# Side-chain swaps in an antibody Fv modelled against a Beta/Gamma crystallin

The target is a Beta/Gamma crystallin from Betaproteobacteria.

Target sequence: MKPHRSALLLLFVLPLEVFANGWEFDYRPAQAGFATYGNSLGDPVAASKQDTKIAFEIRGQAAREMFEAMGPDRQDSCSKASDVRFRFRDDEKIVCTRGQGGKYACYFGFDLKTGKSIGGSIC

Starting Fv, with heavy (HC) and light (LC) chains each numbered sequentially: VH: EVQLLESGGGLVRPGGSLRLSCAASEFTFSDYVMVWVRQAPGKGLEWVSAIFFDGSKSYYADSVKSRFTISRDNSKNTLYLQMNSLRAEDTAVYYCARALGFQGIIFDLWGRGTLVTVSS VL: QSVLTQPPSVSAAPGQKVAVSCSGSSSNIGFNDVSWYQQLPGTAPKLLIYDDDQRPSGIPDRFSGSKSGTSATLGITGLQTGDEADYYCGTRKSIGARVVFGGGTRLTVL

All structures and outcomes described here are computed predictions, not laboratory measurements.

## Round 1. HC Q103V/LC D52W

With HC Q103V/LC D52W, predicted binding is weaker, and the starting design remains the parent sequence. Before the swaps, HC Gln103 only grazes target Tyr107 and Cys123, while LC Asp52 forms a salt bridge with target Lys103. Tryptophan cannot supply that negative charge, which is a plausible cause. However, the variant cannot be placed reliably on the target, and neither swap is tested alone.

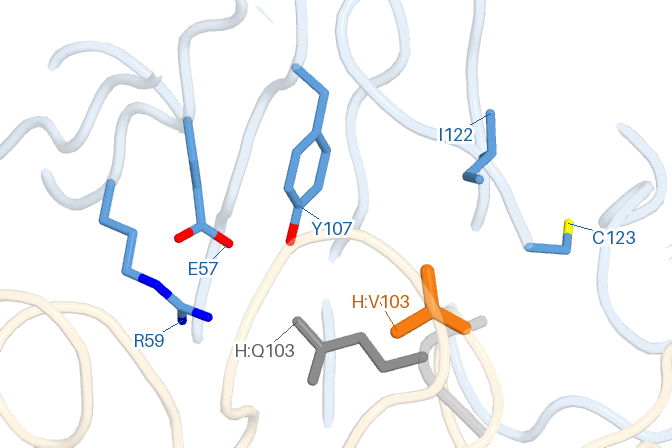
HC Q103V near target Tyr107, Ile122 and Cys123, with the old side chain in gray, the new one in orange and target residues in blue. Throughout, dashed lines are the polar contacts of just the one model drawn; the text goes by what most predictions agree on, which may be fewer bonds.

## Round 2. HC D31E/G101R

HC D31E/G101R leaves predicted affinity about level and is not kept. HC Glu31 still meets target Lys80 but loses the backbone hydrogen bond to target Ser79. HC Arg101, replacing a glycine that made little contact, pairs with target Asp83 and rests against Val84. Its neighbour HC Phe102, however, loses contact with target Phe86, Thr97 and Tyr107, so lost packing may offset the new salt bridge.

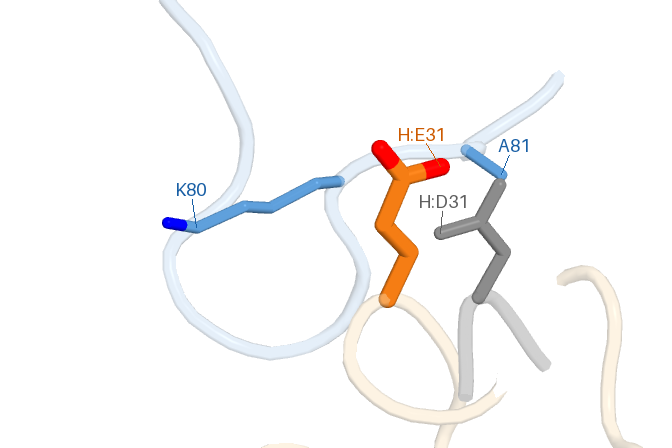
HC D31E beside target Lys80 and Ala81.

## Round 3. HC F102Y/LC N32A

Predicted affinity rises with HC F102Y/LC N32A, and both swaps enter the parent sequence. In CDR-H3, HC Tyr102 keeps the phenylalanine's place on a largely hydrophobic patch formed by target strand residues Phe86, Val95, Thr97 and Tyr107. It gives up target Val84 but, now carrying a hydroxyl, hydrogen-bonds to target Ser121. In CDR-L1, LC Ala32 sits at the fringe of target Arg59, much as asparagine did. This round alone cannot divide the credit.

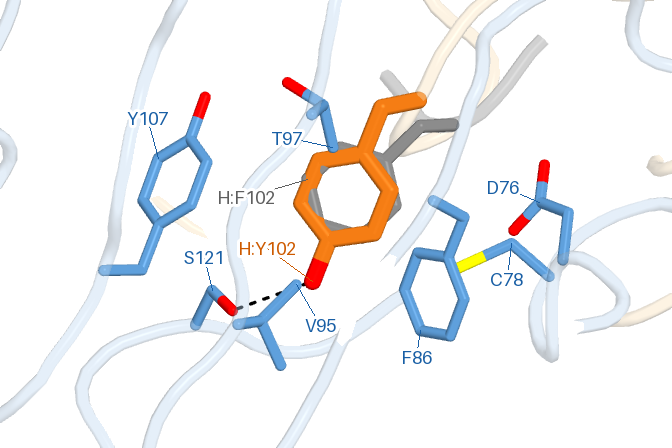
HC F102Y among target Phe86, Val95, Thr97, Tyr107 and Ser121.

## Round 4. HC Q103M

HC Q103M makes little difference to predicted binding, so the parent sequence stands. Glutamine's hydrogen bond to the backbone of target Ile122 gives way to methionine packing against target Tyr107. Elsewhere, LC Asp51 loses its backbone hydrogen bond to target Lys103. The nonpolar gain and polar losses appear to cancel.

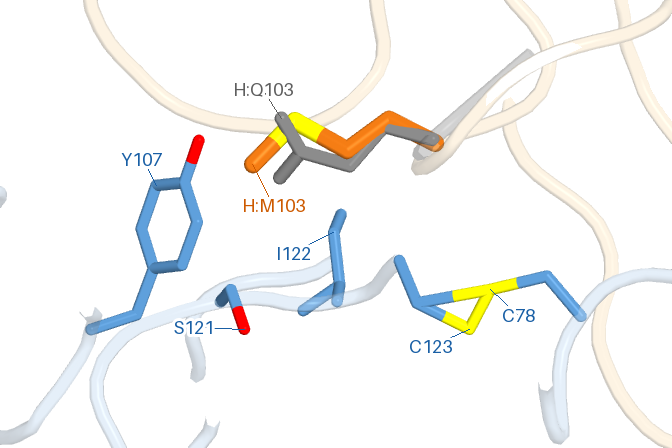
HC Q103M with target Tyr107, Ile122 and Cys123.

## Round 5. LC D51W

LC D51W is predicted to diminish binding and is dropped. The tryptophan in CDR-L2 reaches target Val84, but the backbone hydrogen bond to target Lys103 disappears, as does the contact between LC Gln54 and target Gly101. The bulky ring may disturb a loop better suited to polar contacts.

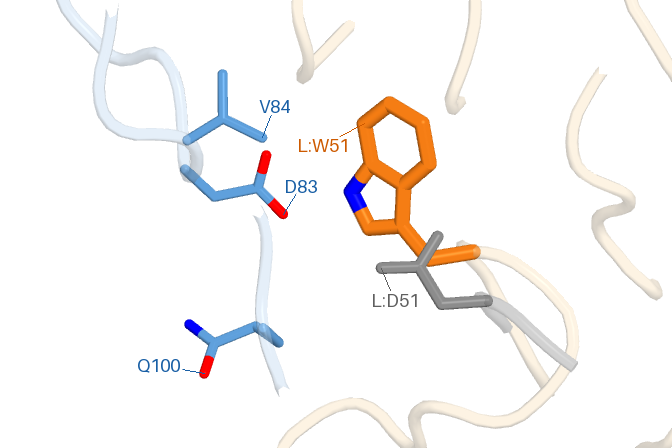
LC D51W near target Asp83, Val84 and Gln100.

## Round 6. LC A32N

When LC A32N restores the original asparagine, predicted affinity falls, so alanine stays. Either residue only brushes target Arg59. With asparagine, though, neighbouring LC Asp33 loses its salt bridge to that arginine, and LC Asp51 lies near the like-charged target Asp83. The reversal suggests that alanine contributed in round 3, perhaps indirectly through its neighbours.

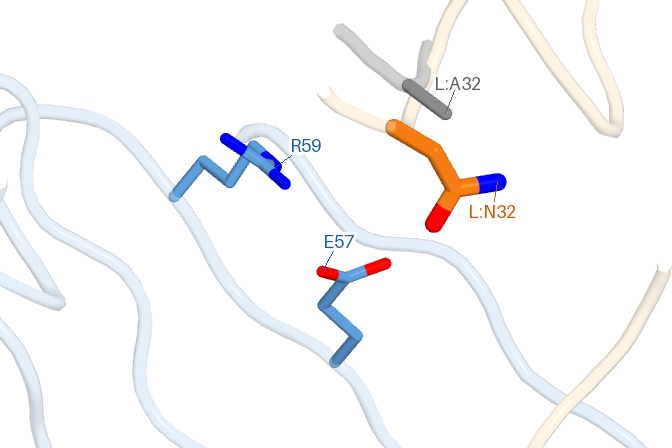
LC A32N beside target Glu57 and Arg59.

## Round 7. HC Y102R/LC D51L

Predicted binding is weaker for HC Y102R/LC D51L, and neither swap is retained. HC Arg102 keeps the hydrogen bond to target Ser121 and adds salt bridges to Asp76 and Glu92, but it no longer covers target Thr97 and Tyr107. LC Leu51 makes only glancing contacts and loses the backbone hydrogen bond to target Lys103. Either swap could be responsible, and the added charge pairs seem unable to compensate.

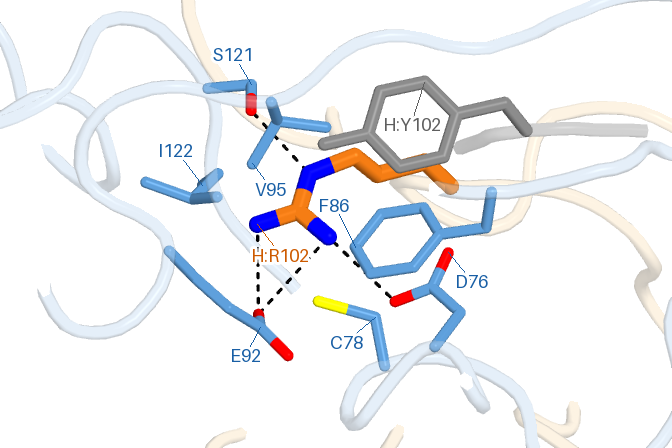
HC Y102R with target Asp76, Phe86, Glu92 and Ser121.

## Round 8. HC Y102M

Predicted affinity falls sharply with HC Y102M, and the parent sequence keeps its tyrosine. That ring spans the hydrophobic patch and bonds to target Ser121, whereas the methionine variant has no dependable modelled position on the target. A flexible, unbranched chain may fill the site poorly, although there are no new contacts with which to check this.

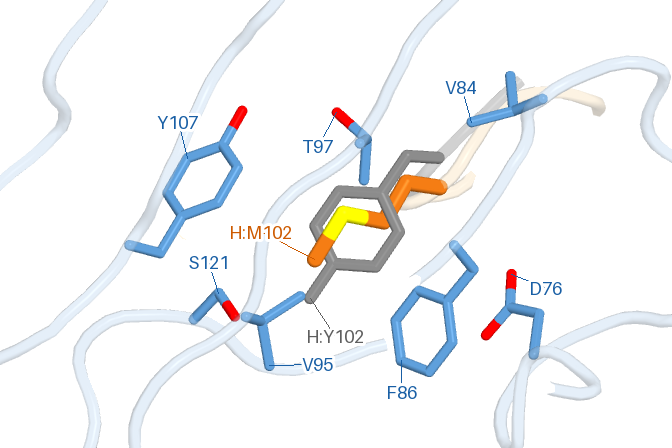
HC Y102M among target Phe86, Val95, Thr97, Tyr107 and Ser121.

## Round 9. LC I95R

The CDR-L3 swap LC I95R is predicted to diminish binding and is set aside. Isoleucine lies against target Leu41, while arginine meets target Pro44 instead and finds no salt-bridge partner. Trading a hydrophobic contact for an unpaired charge probably accounts for the cost.

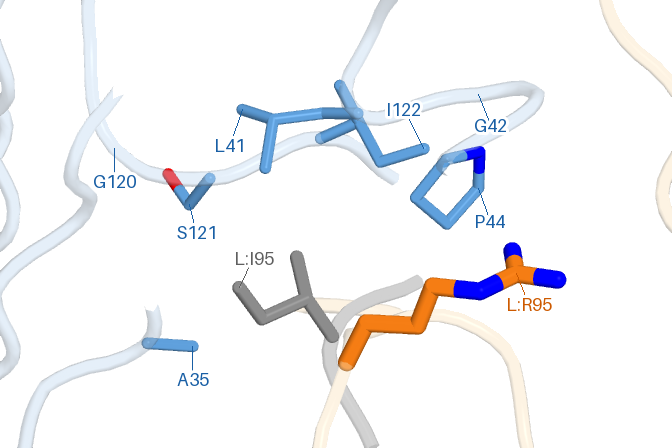
LC I95R near target Leu41, Gly42 and Pro44.

## Round 10. HC Y102L/LC I95P

With HC Y102L/LC I95P, predicted binding is essentially unchanged, and the pair is not adopted. HC Leu102 lacks the bond to target Ser121 but still covers target Phe86, Thr97 and Tyr107 and reaches Cys123. LC Pro95 contacts target Ala35 in place of Leu41, and LC Arg98 gains a hydrogen bond to the backbone of target Gly42. In this combination at least, a branched aliphatic residue can stand in for the ring.

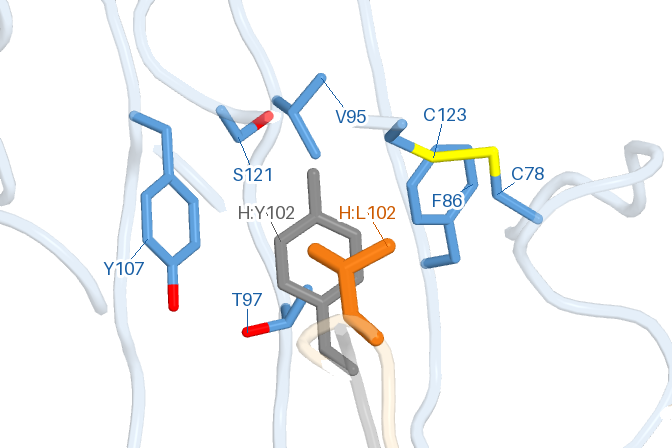
HC Y102L with target Phe86, Thr97, Tyr107 and Cys123.

## Round 11. HC F52Y/Q103V

Predicted affinity holds steady under HC F52Y/Q103V, leaving the parent sequence as it was. In CDR-H2, HC Tyr52 hydrogen-bonds to the backbone of target Cys123 but loses the phenylalanine's contacts with target Ser77 and Cys78. HC Val103 gives up the bond to target Ile122 and makes little contact. That valine is tolerated here hints that LC D52W was the costlier swap in round 1, although the backgrounds differ.

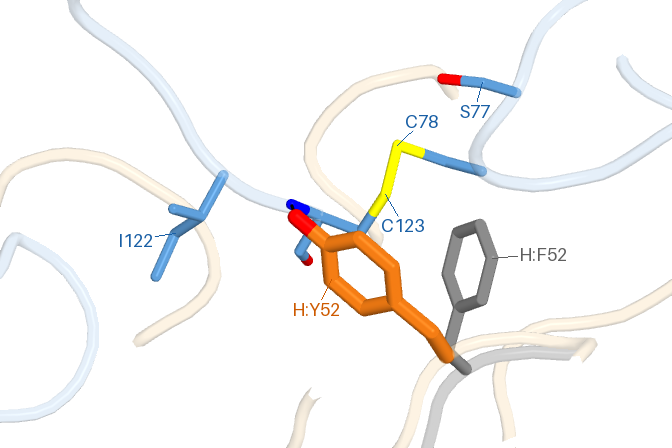
HC F52Y beside target Ser77, Cys78 and Cys123.

## Round 12. LC A32L

LC A32L is predicted to boost binding and joins the parent sequence. Alanine only skims target Arg59, and leucine merely adds a similar approach to Glu57. Meanwhile, HC Asp31 and HC Phe53 lose some contacts around target Lys80 and Ala81. The contacts do not explain this gain.

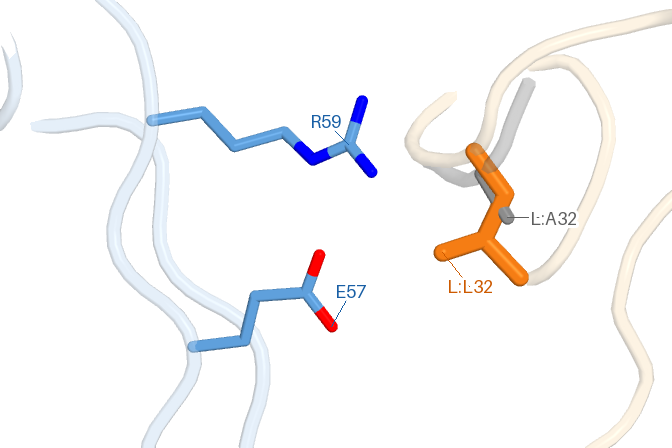
LC A32L near target Glu57 and Arg59.

## Round 13. HC F52I/Q103M

Predicted binding is stronger with HC F52I/Q103M, and both swaps are carried forward. In the parent sequence, HC Phe52 rests only on target Cys123, and HC Gln103 is now scarcely engaged. HC Ile52 reaches target Cys78 as well, while HC Met103 settles against target Tyr107 and Cys123. Backbone hydrogen bonds also form from HC Asp31 to target Lys80 and Ala81, and from HC Phe53 to target Cys78.

The smaller isoleucine may let the loops sit closer. Because HC Q103M was neutral in round 4, the gain could reflect isoleucine, the pairing or the changed LC background.

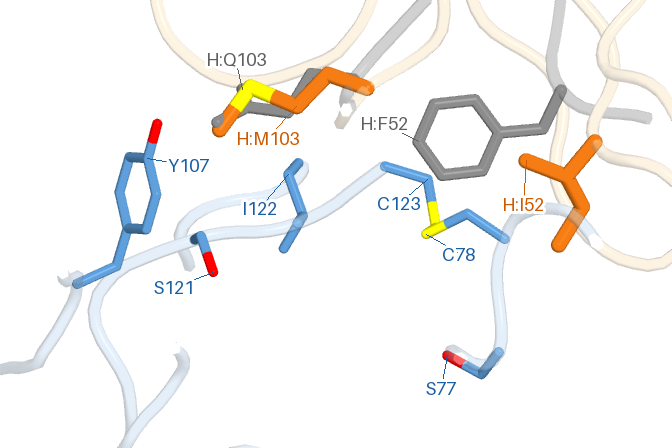
HC F52I/Q103M with target Cys78, Tyr107 and Cys123.

## Round 14. HC Y59F

HC Y59F has no clear effect on predicted affinity and is not kept. Both rings lie against target Ile122 and Cys123, suggesting that the hydroxyl adds little at this CDR-H2 position.

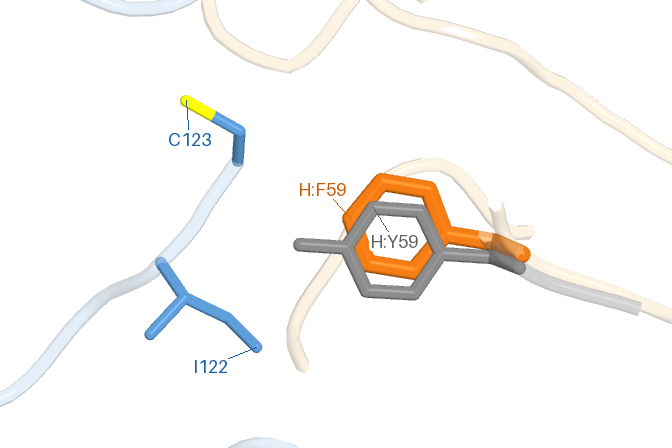
HC Y59F beside target Ile122 and Cys123.

## What the predictions favor

The best design comes from round 13 and carries HC F52I/F102Y/Q103M and LC N32L. Its predicted binding is far stronger than that of the starting Fv, and its interface is modelled with confidence.

Final sequence: VH: EVQLLESGGGLVRPGGSLRLSCAASEFTFSDYVMVWVRQAPGKGLEWVSAIIFDGSKSYYADSVKSRFTISRDNSKNTLYLQMNSLRAEDTAVYYCARALGYMGIIFDLWGRGTLVTVSS VL: QSVLTQPPSVSAAPGQKVAVSCSGSSSNIGFLDVSWYQQLPGTAPKLLIYDDDQRPSGIPDRFSGSKSGTSATLGITGLQTGDEADYYCGTRKSIGARVVFGGGTRLTVL

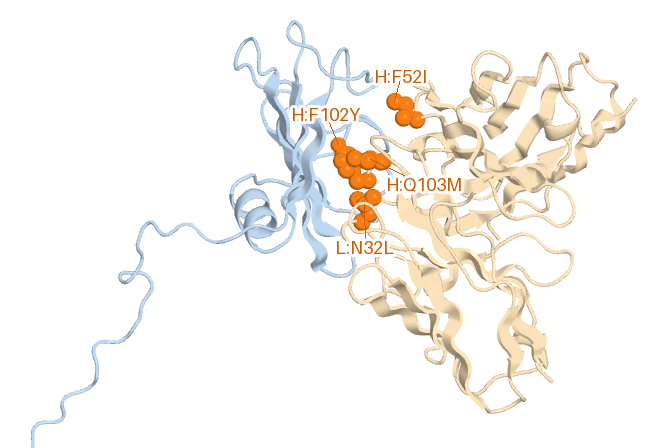
The whole final complex, with the target in pale blue, the binder in pale orange and side chains that differ from the start as orange spheres.

The predictions favor a hydrophobic centre built on HC position 102, covering target Phe86, Thr97 and Tyr107. Tyrosine suits it and also bonds to target Ser121. Phenylalanine fits too, as does leucine alongside LC Pro95. Around this centre, HC Ile52 and HC Met103 are favored as a pair against target Cys78, Tyr107 and Cys123, and either tested ring serves at HC position 59. HC Asp31 and HC Phe53 hold the target loop from Cys78 to Ala81 through backbone hydrogen bonds and packing.

The light chain supplies complementary charges: LC Asp33 pairs with target Arg59 and Lys103, LC Asp52 with Lys103, and LC Arg92 with Glu57. LC Phe31 lies across target Glu57 and Arg59. Beside it, LC position 32 favors leucine over alanine and alanine over asparagine, despite little direct contact. LC position 95 appears to suit a nonpolar residue near target Leu41.

The predictions disfavor methionine at HC position 102, tryptophan at LC position 51 and arginine at LC position 95. HC Arg102, LC Leu51 and LC Trp52 are also suspect, although each was tested only in a pair. Where new salt bridges come with lost packing on the hydrophobic patch, predicted affinity does not rise.